# Nanobody replacements against a Bacteroidales inner membrane protein

The target is an inner membrane protein from Bacteroidales, or possibly one domain of it.

Target sequence: MEKENNNVYNMAFTAGAAMLSETLAVAEAYLDCGQDWELTREKTIKENLMSKGKLSSNQRYFQLMKQRIEVLNNEEIQMLVHGSVSARRQLILLAICKAYRLIFDFINENVRECFYNFHESISYANFNEFFNEKKYEHPEMEKISELSIYKMRQVIFRILEQTELIESAESGELRRPYLTEELERMIVKDDAKWLAIYLYSNNEISNLHDLYA

Starting nanobody, numbered sequentially rather than by an antibody scheme: QVQLVESGGGLVQPGGSLRLSCAASGFDFDEYIMNWVRQPPGKGLEWVSAIDPDEGDTYYADSVEGRFTIIRDNDKKMVYLQMTSLKTEDTAVYYCARVNEMGFIVLVESLEPEGQGTQVTVSS

Backbone model:
């Protein structure tokens, strides 16, 4: 997996929110195809596993699914495919946050801060403030259109809803997800920092890192 | 050969309604996100609303949310903007604009008008 070296945000996530069923279908095909992306692409498109009507849409959505799935390790992909619905949602959120640092930063810096400052909800105003603050360090954000900014905001809140960090996109009511011990251990083995996206405190992350070491 | 022809503008009192139309030709309409942008007097272009090609998801600027509705008819190659509860601040020339769905990030220059626009004036 190639690491982001120049702190440039990849903002190319707005084609779909969490895409829970599509991610499962492609991840399952990936395991069935011996973890070969070319075979997976062929199977996914030929069998219309994502249930999209146009070939061009299928190719675009496949690239999106590949970007998200390929940042997970094998154990995470196995649990995404074979685990509970809850674990699947949580691993899809992990994939999204690994693939799109902007979304990780929003959750870590704003959603988590709101949760620990006892704010009951997060809103579009919180995202707007976050976006404007990040422009100072991210010149690539200055060129994008209002259409893309509004799509990003809508998609991010839909992701938060679908992965159960908020009750709904409309209410923004914060919810801390429940992770099983098995999933906690898996994520700590990967990198304990990722627990932050599930609204774990720094103390909790440090304690779990030490406990599962 | 690409043509976007806007119509339906006019003079209306505050609180009133208008429906704008955009007739499209010369391109594969079903592949494009269709947008409304507007230019208020003495100001630059301002994005108003968009509608996705396939599933019809809609997007609105905060200033028009709840008052405007974007609609598309792929068979007729038409985009509409139903405007209600109009305010003097809505006074502008309105244009439709197209964006290819293949791009996930839409740059500011990609929303440039291609038609003549239609004037909306909201005044007492």
């Amino acid at each position: 997996m190639e690491k982001e070296n120049n702190n440039v945000y990849n903002m190319a996530f707005t084609a779909g929110a969490a895409m829970l069923s599509e991610t499962l279908a492609v991840a399952e095909a990936y395991l069935d195809c011996g973890q070969d992306w070319e075979l997976t692409r062929e199977k996914t498109i030929k069998e219309n596993l994502m249930s999209k009507g146009k070939l061009s849409s299928n190719q675009r959505y496949f690239q999106l699914m590949k970007q998200r799935i390929e940042v997970l390790n094998n154990e995470e992909i196995q649990m995404l495919v074979h685990g509970s619905v809850s674990a699947r949602r949580q691993l899809i959120l992990l994939a999204i946050c690994k693939a799109y640092r902007l979304i990780f930063d929003f959750i870590n810096e704003n959603v988590r801060e709101c949760f620990y400052n006892f704010h009951e909800s997060i809103s579009y105003a919180n995202f707007n403030e976050f976006f404007n603050e990040k422009k100072y360090e991210h010149p690539e954000m200055e060129k994008i259109s209002e259409l893309s900014i509004y799509k990003m905001r809508q998609v991010i809140f839909r992701i938060l809803e679908q992965t159960e960090l908020i009750e709904s996109a409309e209410s923004g009511e914060l919810r801390r997800p429940y992770l099983t011990e098995e999933l906690e251990r898996m994520i700590v083995k990967d990198d304990a920092k990722w627990l932050a996206i599930y609204l774990y405190s720094n103390n909790e992350i440090s304690n779990l890192h030490d406990l599962y070491a | 050969q690409v043509q976007l022809v806007e119509s339906g503008g006019g003079l209306v009192q505050p609180g009133g309604s208008l429906r704008l139309s955009c007739a499209a030709s010369g391109f594969d309409f079903d592949e494009y996100i269709m947008n409304w942008v507007r230019q208020p007097p003495g100001k630059g272009l301002e994005w108003v609303s968009a509608i996705d090609p396939d599933e019809g998801d809609t997007y609105y600027a905060d200033s028009v949310e709840g008052r405007f509705t974007i609609i598309r008819d792929n068979d007729k190659k038409m985009v509409y903007l139903q405007m209600t509860s109009l305010k003097t601040e809505d006074t502008a020339v309105y244009y439709c604009a197209r964006v290819n769905e293949m791009g996930f990030i839409v740059l500011v220059e990609s929303l440039e008008p291609e038609g003549q626009g239609t004037q909306v004036t909201v005044s007492s």

All structures and binding effects described here are computed predictions, not measurements.

## F104D and I105V

Binder F104 rests against target A12, and binder I105 against target M11 and I144. True or false: F104D with I105V would boost predicted affinity.

True, predicted affinity goes up, and both replacements are kept. D104 only grazes target A12 and S148, V105 retains the isoleucine's contacts, and binder D57 gains a salt bridge to target R158. These target loops apparently need little hydrophobic bulk, though neither replacement can be credited alone.

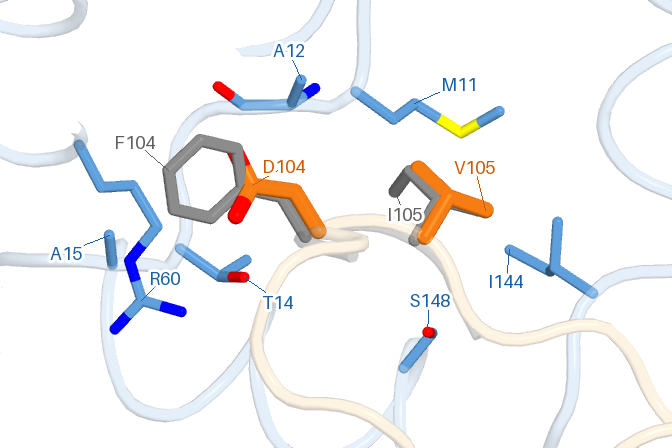
F104D and I105V, with old side chains gray, new ones orange, and target residues including M11, A12 and I144 blue. Dashes in these pictures mark polar contacts in a single prediction; the text goes by what most predictions agree on, which may be fewer bonds.

## E101A and V106I

Binder E101 brushes target R60. Binder V106 hydrogen-bonds through its backbone to target S145 and S148 and leans on L147. True or false: relative to the best design so far, E101A with V106I would favor modelled binding.

False; the pair disfavors modelled binding and is dropped. Both positions keep their contacts, and binder A50 gains one with target L147, so the contacts leave the decline unexplained.

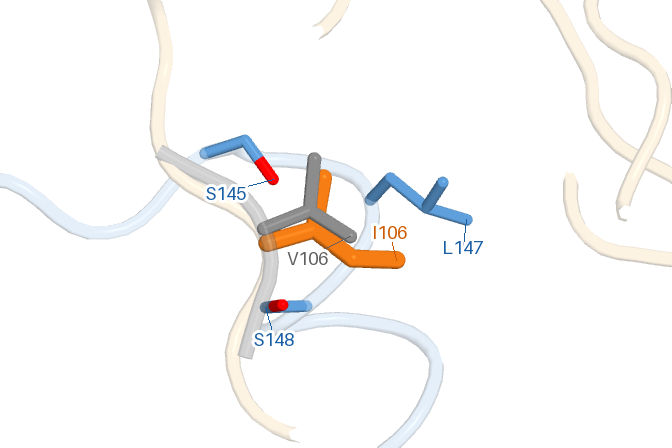
V106I beside target S145, L147 and S148.

## D54Y and E101T

Binder D54 forms a salt bridge with target K54 and a hydrogen bond with S57, while binder E101 skims target R60. Do D54Y and E101T hurt or help predicted binding?

They hurt it in the prediction and are discarded. Y54 lies against target K54 and S57 and hydrogen-bonds to S56, while T101 has no lasting contact. Removing acids near basic target residues may be the cost.

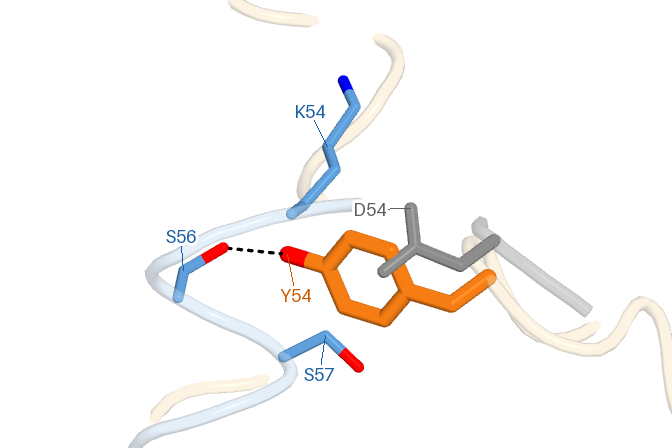
D54Y with target K54, S56 and S57.

## Y59R and V108Y

Binder Y59 lies against target K151 and Q154, and binder V108 bonds backbone to backbone with target K143. Should the Y59R, V108Y mutant be considered a predicted downgrade from the best design so far?

Yes, a large one, and it is set aside. The mutant cannot be placed reliably on the target. Arginine might repel target K151, and tyrosine might crowd the backbone pairing.

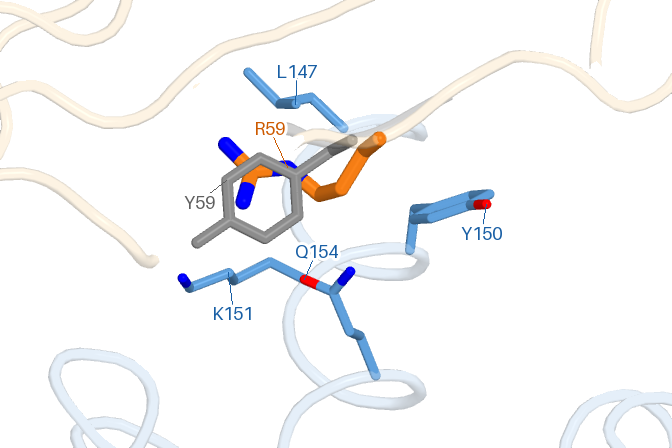
Y59R near target L147, Y150, K151 and Q154.

## V106I and V108F

Binder V106 and V108 pair their backbones with target S145 and K143, respectively. Are V106I and V108F expected to weaken the interaction?

Yes, the computed interaction weakens greatly, and the mutant is dropped. The backbone bonds survive, so the contacts show no cause. Together with the previous mutant, this hints that position 108 accommodates aromatic rings poorly.

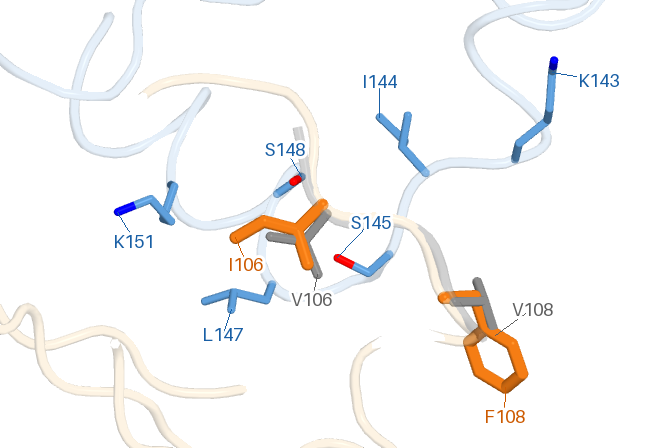
V106I and V108F along target K143, I144, S145 and L147.

## V105I and V108L

Binder V105 touches target M11 and I144, and binder V108 bonds to the backbone of target K143. True or false: V105I with V108L would raise computed affinity.

False; computed affinity falls sharply, and neither is kept. Yet I105 also reaches target S148, L108 presses against target K143, I144 and S145, and binder D104 gains a salt bridge to target R60. These added contacts do not explain the loss.

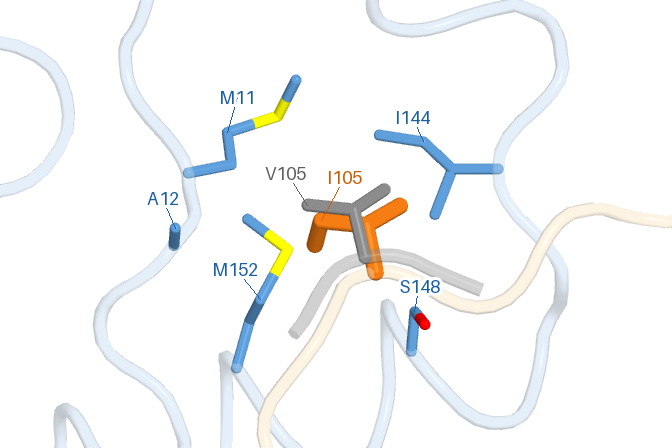
V105I among target M11, A12, I144 and S148.

## Y59T, D104I, V105H and V108W

Binder Y59 meets target K151 and Q154, and binder D104 grazes target A12 and S148. Binder V105 touches target M11 and I144, while binder V108 pairs with target K143. True or false: Y59T, D104I, V105H and V108W together would favor predicted binding.

False; they strongly disfavor predicted binding and are discarded. No dependable bound arrangement emerges. Another ring at 108 is a suspect, but any of the replacements could contribute.

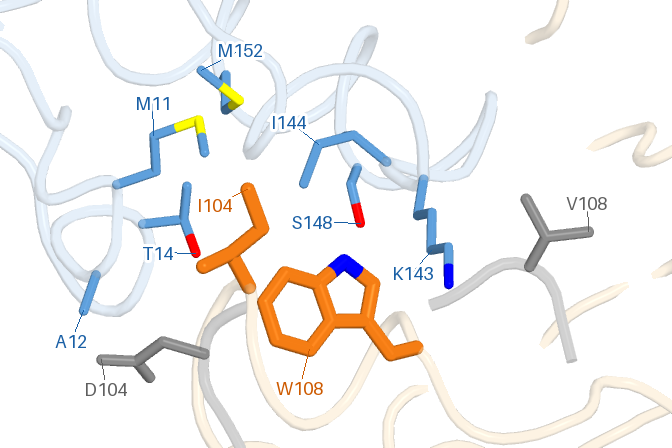
D104I and V108W with target M11, A12, K143 and I144.

## D54E, G103I, V106I and V108I

Binder D54 engages target K54 and S57, binder G103 has no stable partner, and binder V106 and V108 pair with target S145 and K143. Say whether D54E, G103I, V106I and V108I hurt or help modelled binding.

They help modelled binding, and all are carried forward. E54 loses steady contact, and I103 brushes target R60. I106 and I108 keep their backbone bonds, the former adding packing against target S145 and the latter against K143 and I144. Isoleucine branches near the backbone, like valine, so it may preserve the extended chain while filling more space, though its share is not isolated.

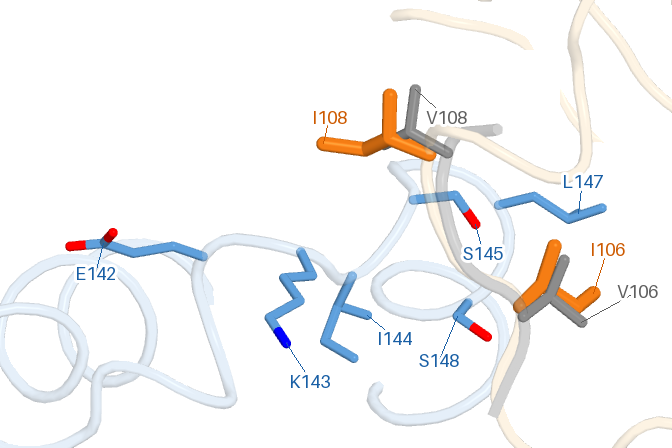
V106I and V108I along target K143, I144, S145 and L147.

## D52E and L111I

Binder D52 forms a salt bridge with target K151, and binder L111 just reaches target S145. Is the D52E, L111I mutant a predicted downgrade?

No, it is essentially a lateral move and is not adopted. E52 keeps the bridge, and I111 settles against target L147. Binder Y59 gains contact with target Q154 but loses Y150 and its hydrogen bond to K151, so gains and losses may cancel.

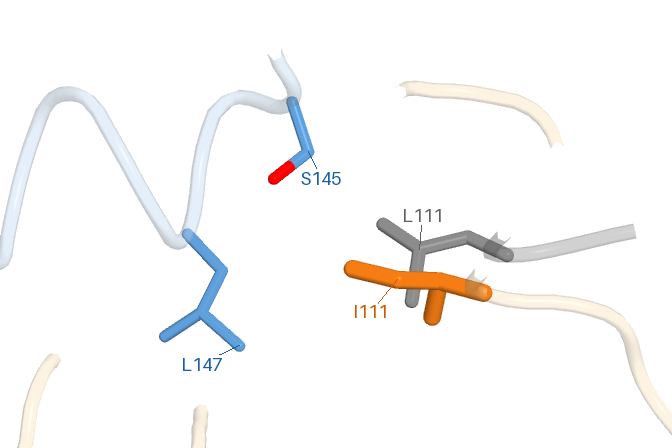
L111I beside target S145 and L147.

## D52E and E101A

Binder D52 pairs its charge with target K151, while binder E101 lightly touches target R60. Do D52E and E101A weaken the computed interaction?

No, the computed interaction is essentially unaffected, and the best design so far stands. E52 retains the salt bridge, and A101 hydrogen-bonds to target R60 through its backbone. The acid at 101 seems dispensable in this setting.

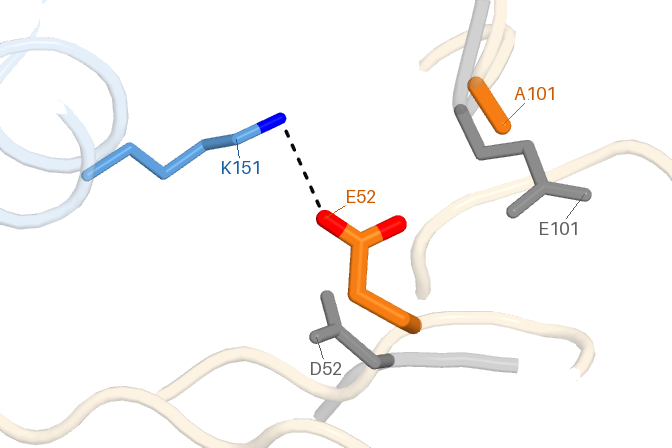
D52E and E101A, shown with target K151.

## Y59T and D104Y

Binder Y59 now lies across target L147, Y150 and K151, hydrogen-bonding to the lysine. Binder D104 touches target A12, bonds through its backbone to T14 and forms a salt bridge with R60. True or false: Y59T with D104Y would boost expected affinity.

False; expected affinity goes down, and both are dropped. T59 touches target Y150 and hydrogen-bonds to Q154 but leaves L147 and K151. Y104 rests on target A12 and R60 without a charge pair. Losing the ring at 59 or the acid at 104 could account for the decline.

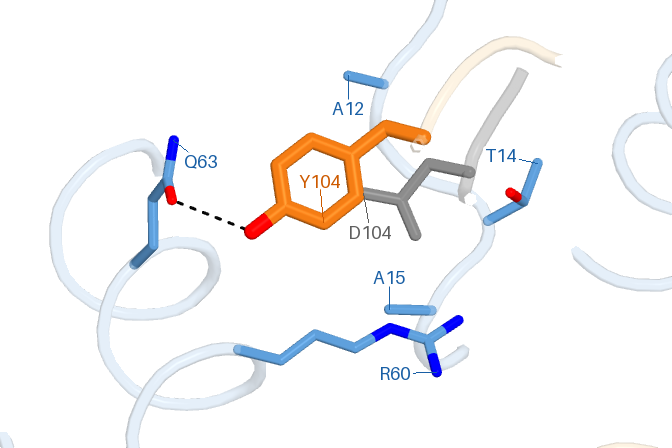
D104Y near target A12, T14 and R60.

## D52E and S110D

Binder D52 has its salt bridge to target K151, and binder S110 makes no lasting target contact. True or false: relative to the best design so far, D52E with S110D would favor predicted binding.

True, and both are kept. E52 holds the bridge, while D110 has no steady partner. Binder W47 and D62 gain contacts with target Y150 as binder Y59 loses its own. Earlier D52E mutants come out level, so S110D may contribute indirectly, perhaps by attraction to this lysine-rich surface, but it is never tested alone.

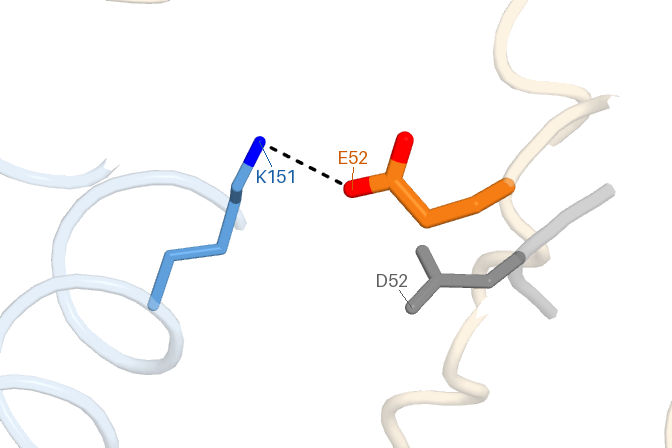
D52E beside target K151.

## D104E and V105I

Binder D104 touches target A12 and forms a salt bridge with R60, while binder V105 sits against target M11 and A12. Say whether D104E and V105I hurt or help computed binding.

They hurt computed binding and are discarded. E104 touches the same partners but loses the salt bridge, and I105 reaches nothing new. The longer acid may align poorly with target R60, or position 105 may prefer the smaller valine.

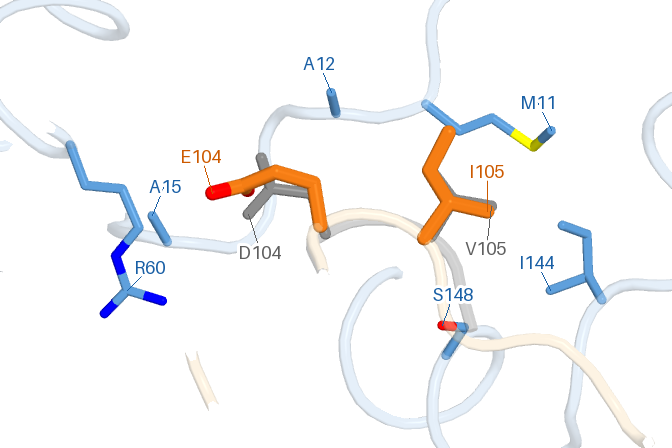
D104E and V105I with target M11, A12, R60 and I144.

## E54S and V105W

Binder E54 now forms a salt bridge with target K54, and binder V105 contacts target M11 and A12. Should the E54S, V105W mutant count as a predicted downgrade?

Yes, a severe one, so it is dropped. S54 offers target K54 only a hydrogen bond, while W105 touches target M11, A12 and I144. The lost charge pair, an oversized ring or both may be responsible.

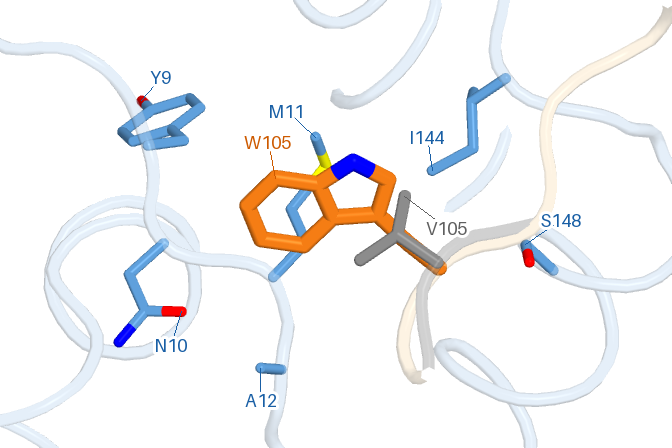
V105W among target N10, M11, A12 and I144.

## E52L, V105E, I106P and L107D

Binder E52 pairs with target K151, and binder V105 touches target M11 and A12. Binder I106 bonds through its backbone to target S145 and S148, and binder L107 leans on target K143. Do E52L, V105E, I106P and L107D weaken the modelled interaction?

Yes, the modelled interaction weakens drastically, and none is kept. The mutant's placement is too uncertain to assign contacts. Proline lacks an amide hydrogen and may disrupt backbone pairing, while the other replacements remove a bridging acid and put charges where hydrophobic side chains sit.

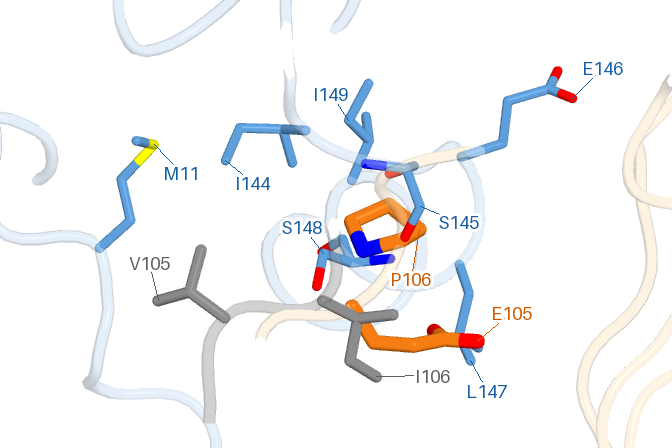
I106P and V105E, with the mutant laid onto the earlier design's pose, near target M11, I144, S145 and L147.

## N35P, D104K, I108V and L111F

Binder N35 and L111 graze target L147, the latter also S145. Binder D104 meets target A12 and R60, and binder I108 both bonds to and rests against target K143. True or false: N35P, D104K, I108V and L111F would increase predicted affinity.

False; predicted affinity drops, and the mutant is set aside. P35 loses steady contact, K104 touches only target A12, V108 keeps just its backbone bond, and F111 covers target S145 and L147. Reversing the charge beside target R60 is a plausible cost, although binder E101 takes over that salt bridge. Proline may also strain the nanobody's framework.

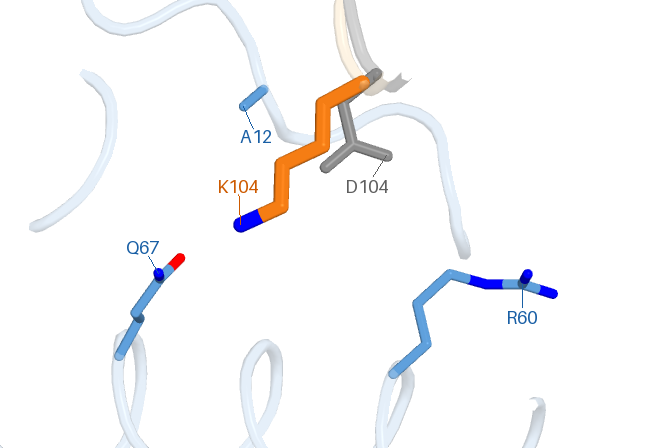
D104K near target A12, R60 and Q67.

## M102S and L107R

Binder M102 rests against target R60, and binder L107 against target K143. True or false: M102S with L107R would favor computed binding.

False; computed binding is about unchanged, and neither is adopted. S102 only brushes target R60, and R107 skims target K143, I144 and S145. Close packing at these binder positions probably contributes little.

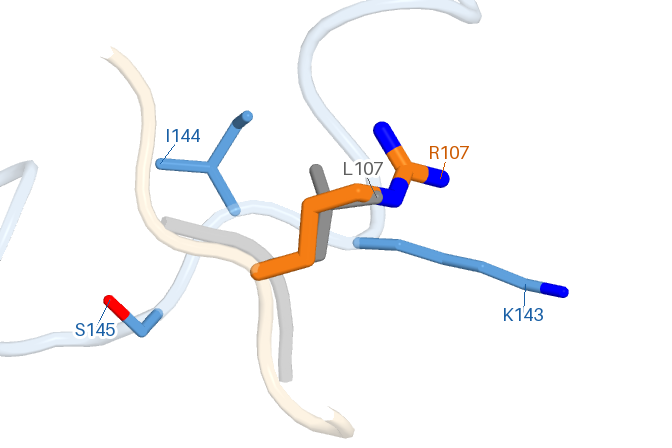
L107R alongside target K143, I144 and S145.

## Y59F and I108T

Binder Y59 lies against target L147 and K151, while binder I108 touches target K143 and bonds to its backbone. Say whether Y59F and I108T hurt or help predicted binding.

Neither; predicted binding stays about level, and the best design so far remains. F59 keeps the ring's contacts and adds target Q154, while T108 retains only the backbone bond. This suggests that the hydroxyl at 59 is optional and that a compact, branched shape suffices at 108.

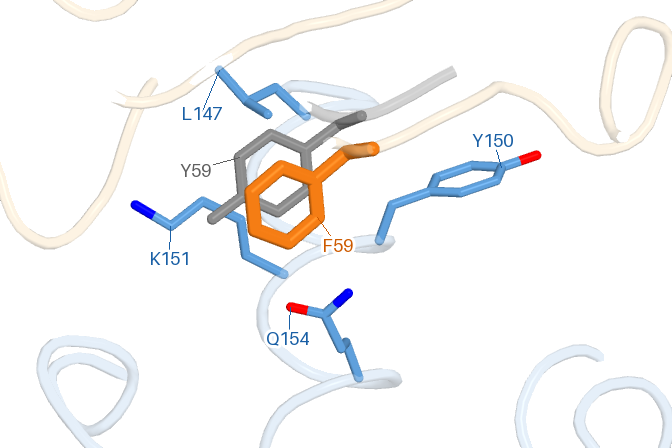
Y59F with target L147, Y150, K151 and Q154.

## What this target wants from a binder

The best design overall is the D52E, S110D mutant, which also carries D54E, G103I, F104D, I105V, V106I and V108I. It is predicted to bind far better than the start, with a confidently modelled interface.

Final sequence: QVQLVESGGGLVQPGGSLRLSCAASGFDFDEYIMNWVRQPPGKGLEWVSAIEPEEGDTYYADSVEGRFTIIRDNDKKMVYLQMTSLKTEDTAVYYCARVNEMIDVILIEDLEPEGQGTQVTVSS

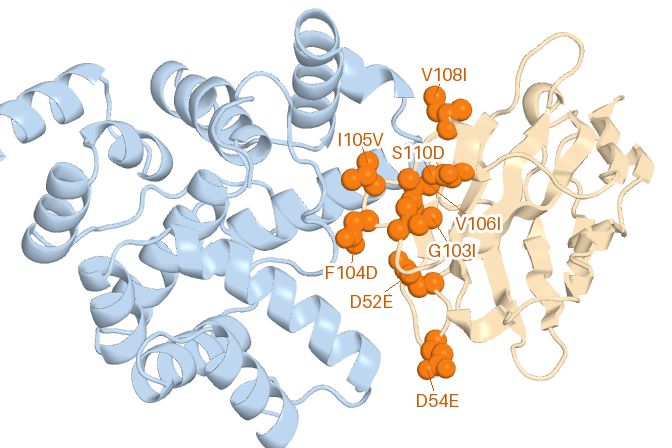
The whole final complex, with the target pale blue, the binder pale orange and side chains that differ from the start as orange spheres.

The predictions favor an extended binder segment whose backbone pairs with target S145 and K143 at positions 106 and 108. Isoleucine suits both, and threonine appears tolerated at 108. Beside them, the favored residues are a compact valine at 105, against target M11 and A12, and aspartate at 104, facing target R60.

They also favor acids at binder 52 and 54 for target K151 and K54, and an aromatic ring at binder 59 against target L147 and K151. Binder W47, A50 and D62, never varied, complete the interface along the target helix bearing E146, L147, Y150 and R153. Binder 102 and 107 seem more forgiving.

Because replacements always come in groups, the cautions are inferences. The predictions argue against aromatic rings or leucine at binder 108, anything larger than valine at 105, proline at 35 or 106, and giving up the acid at 54, the ring at 59 or the aspartate at 104.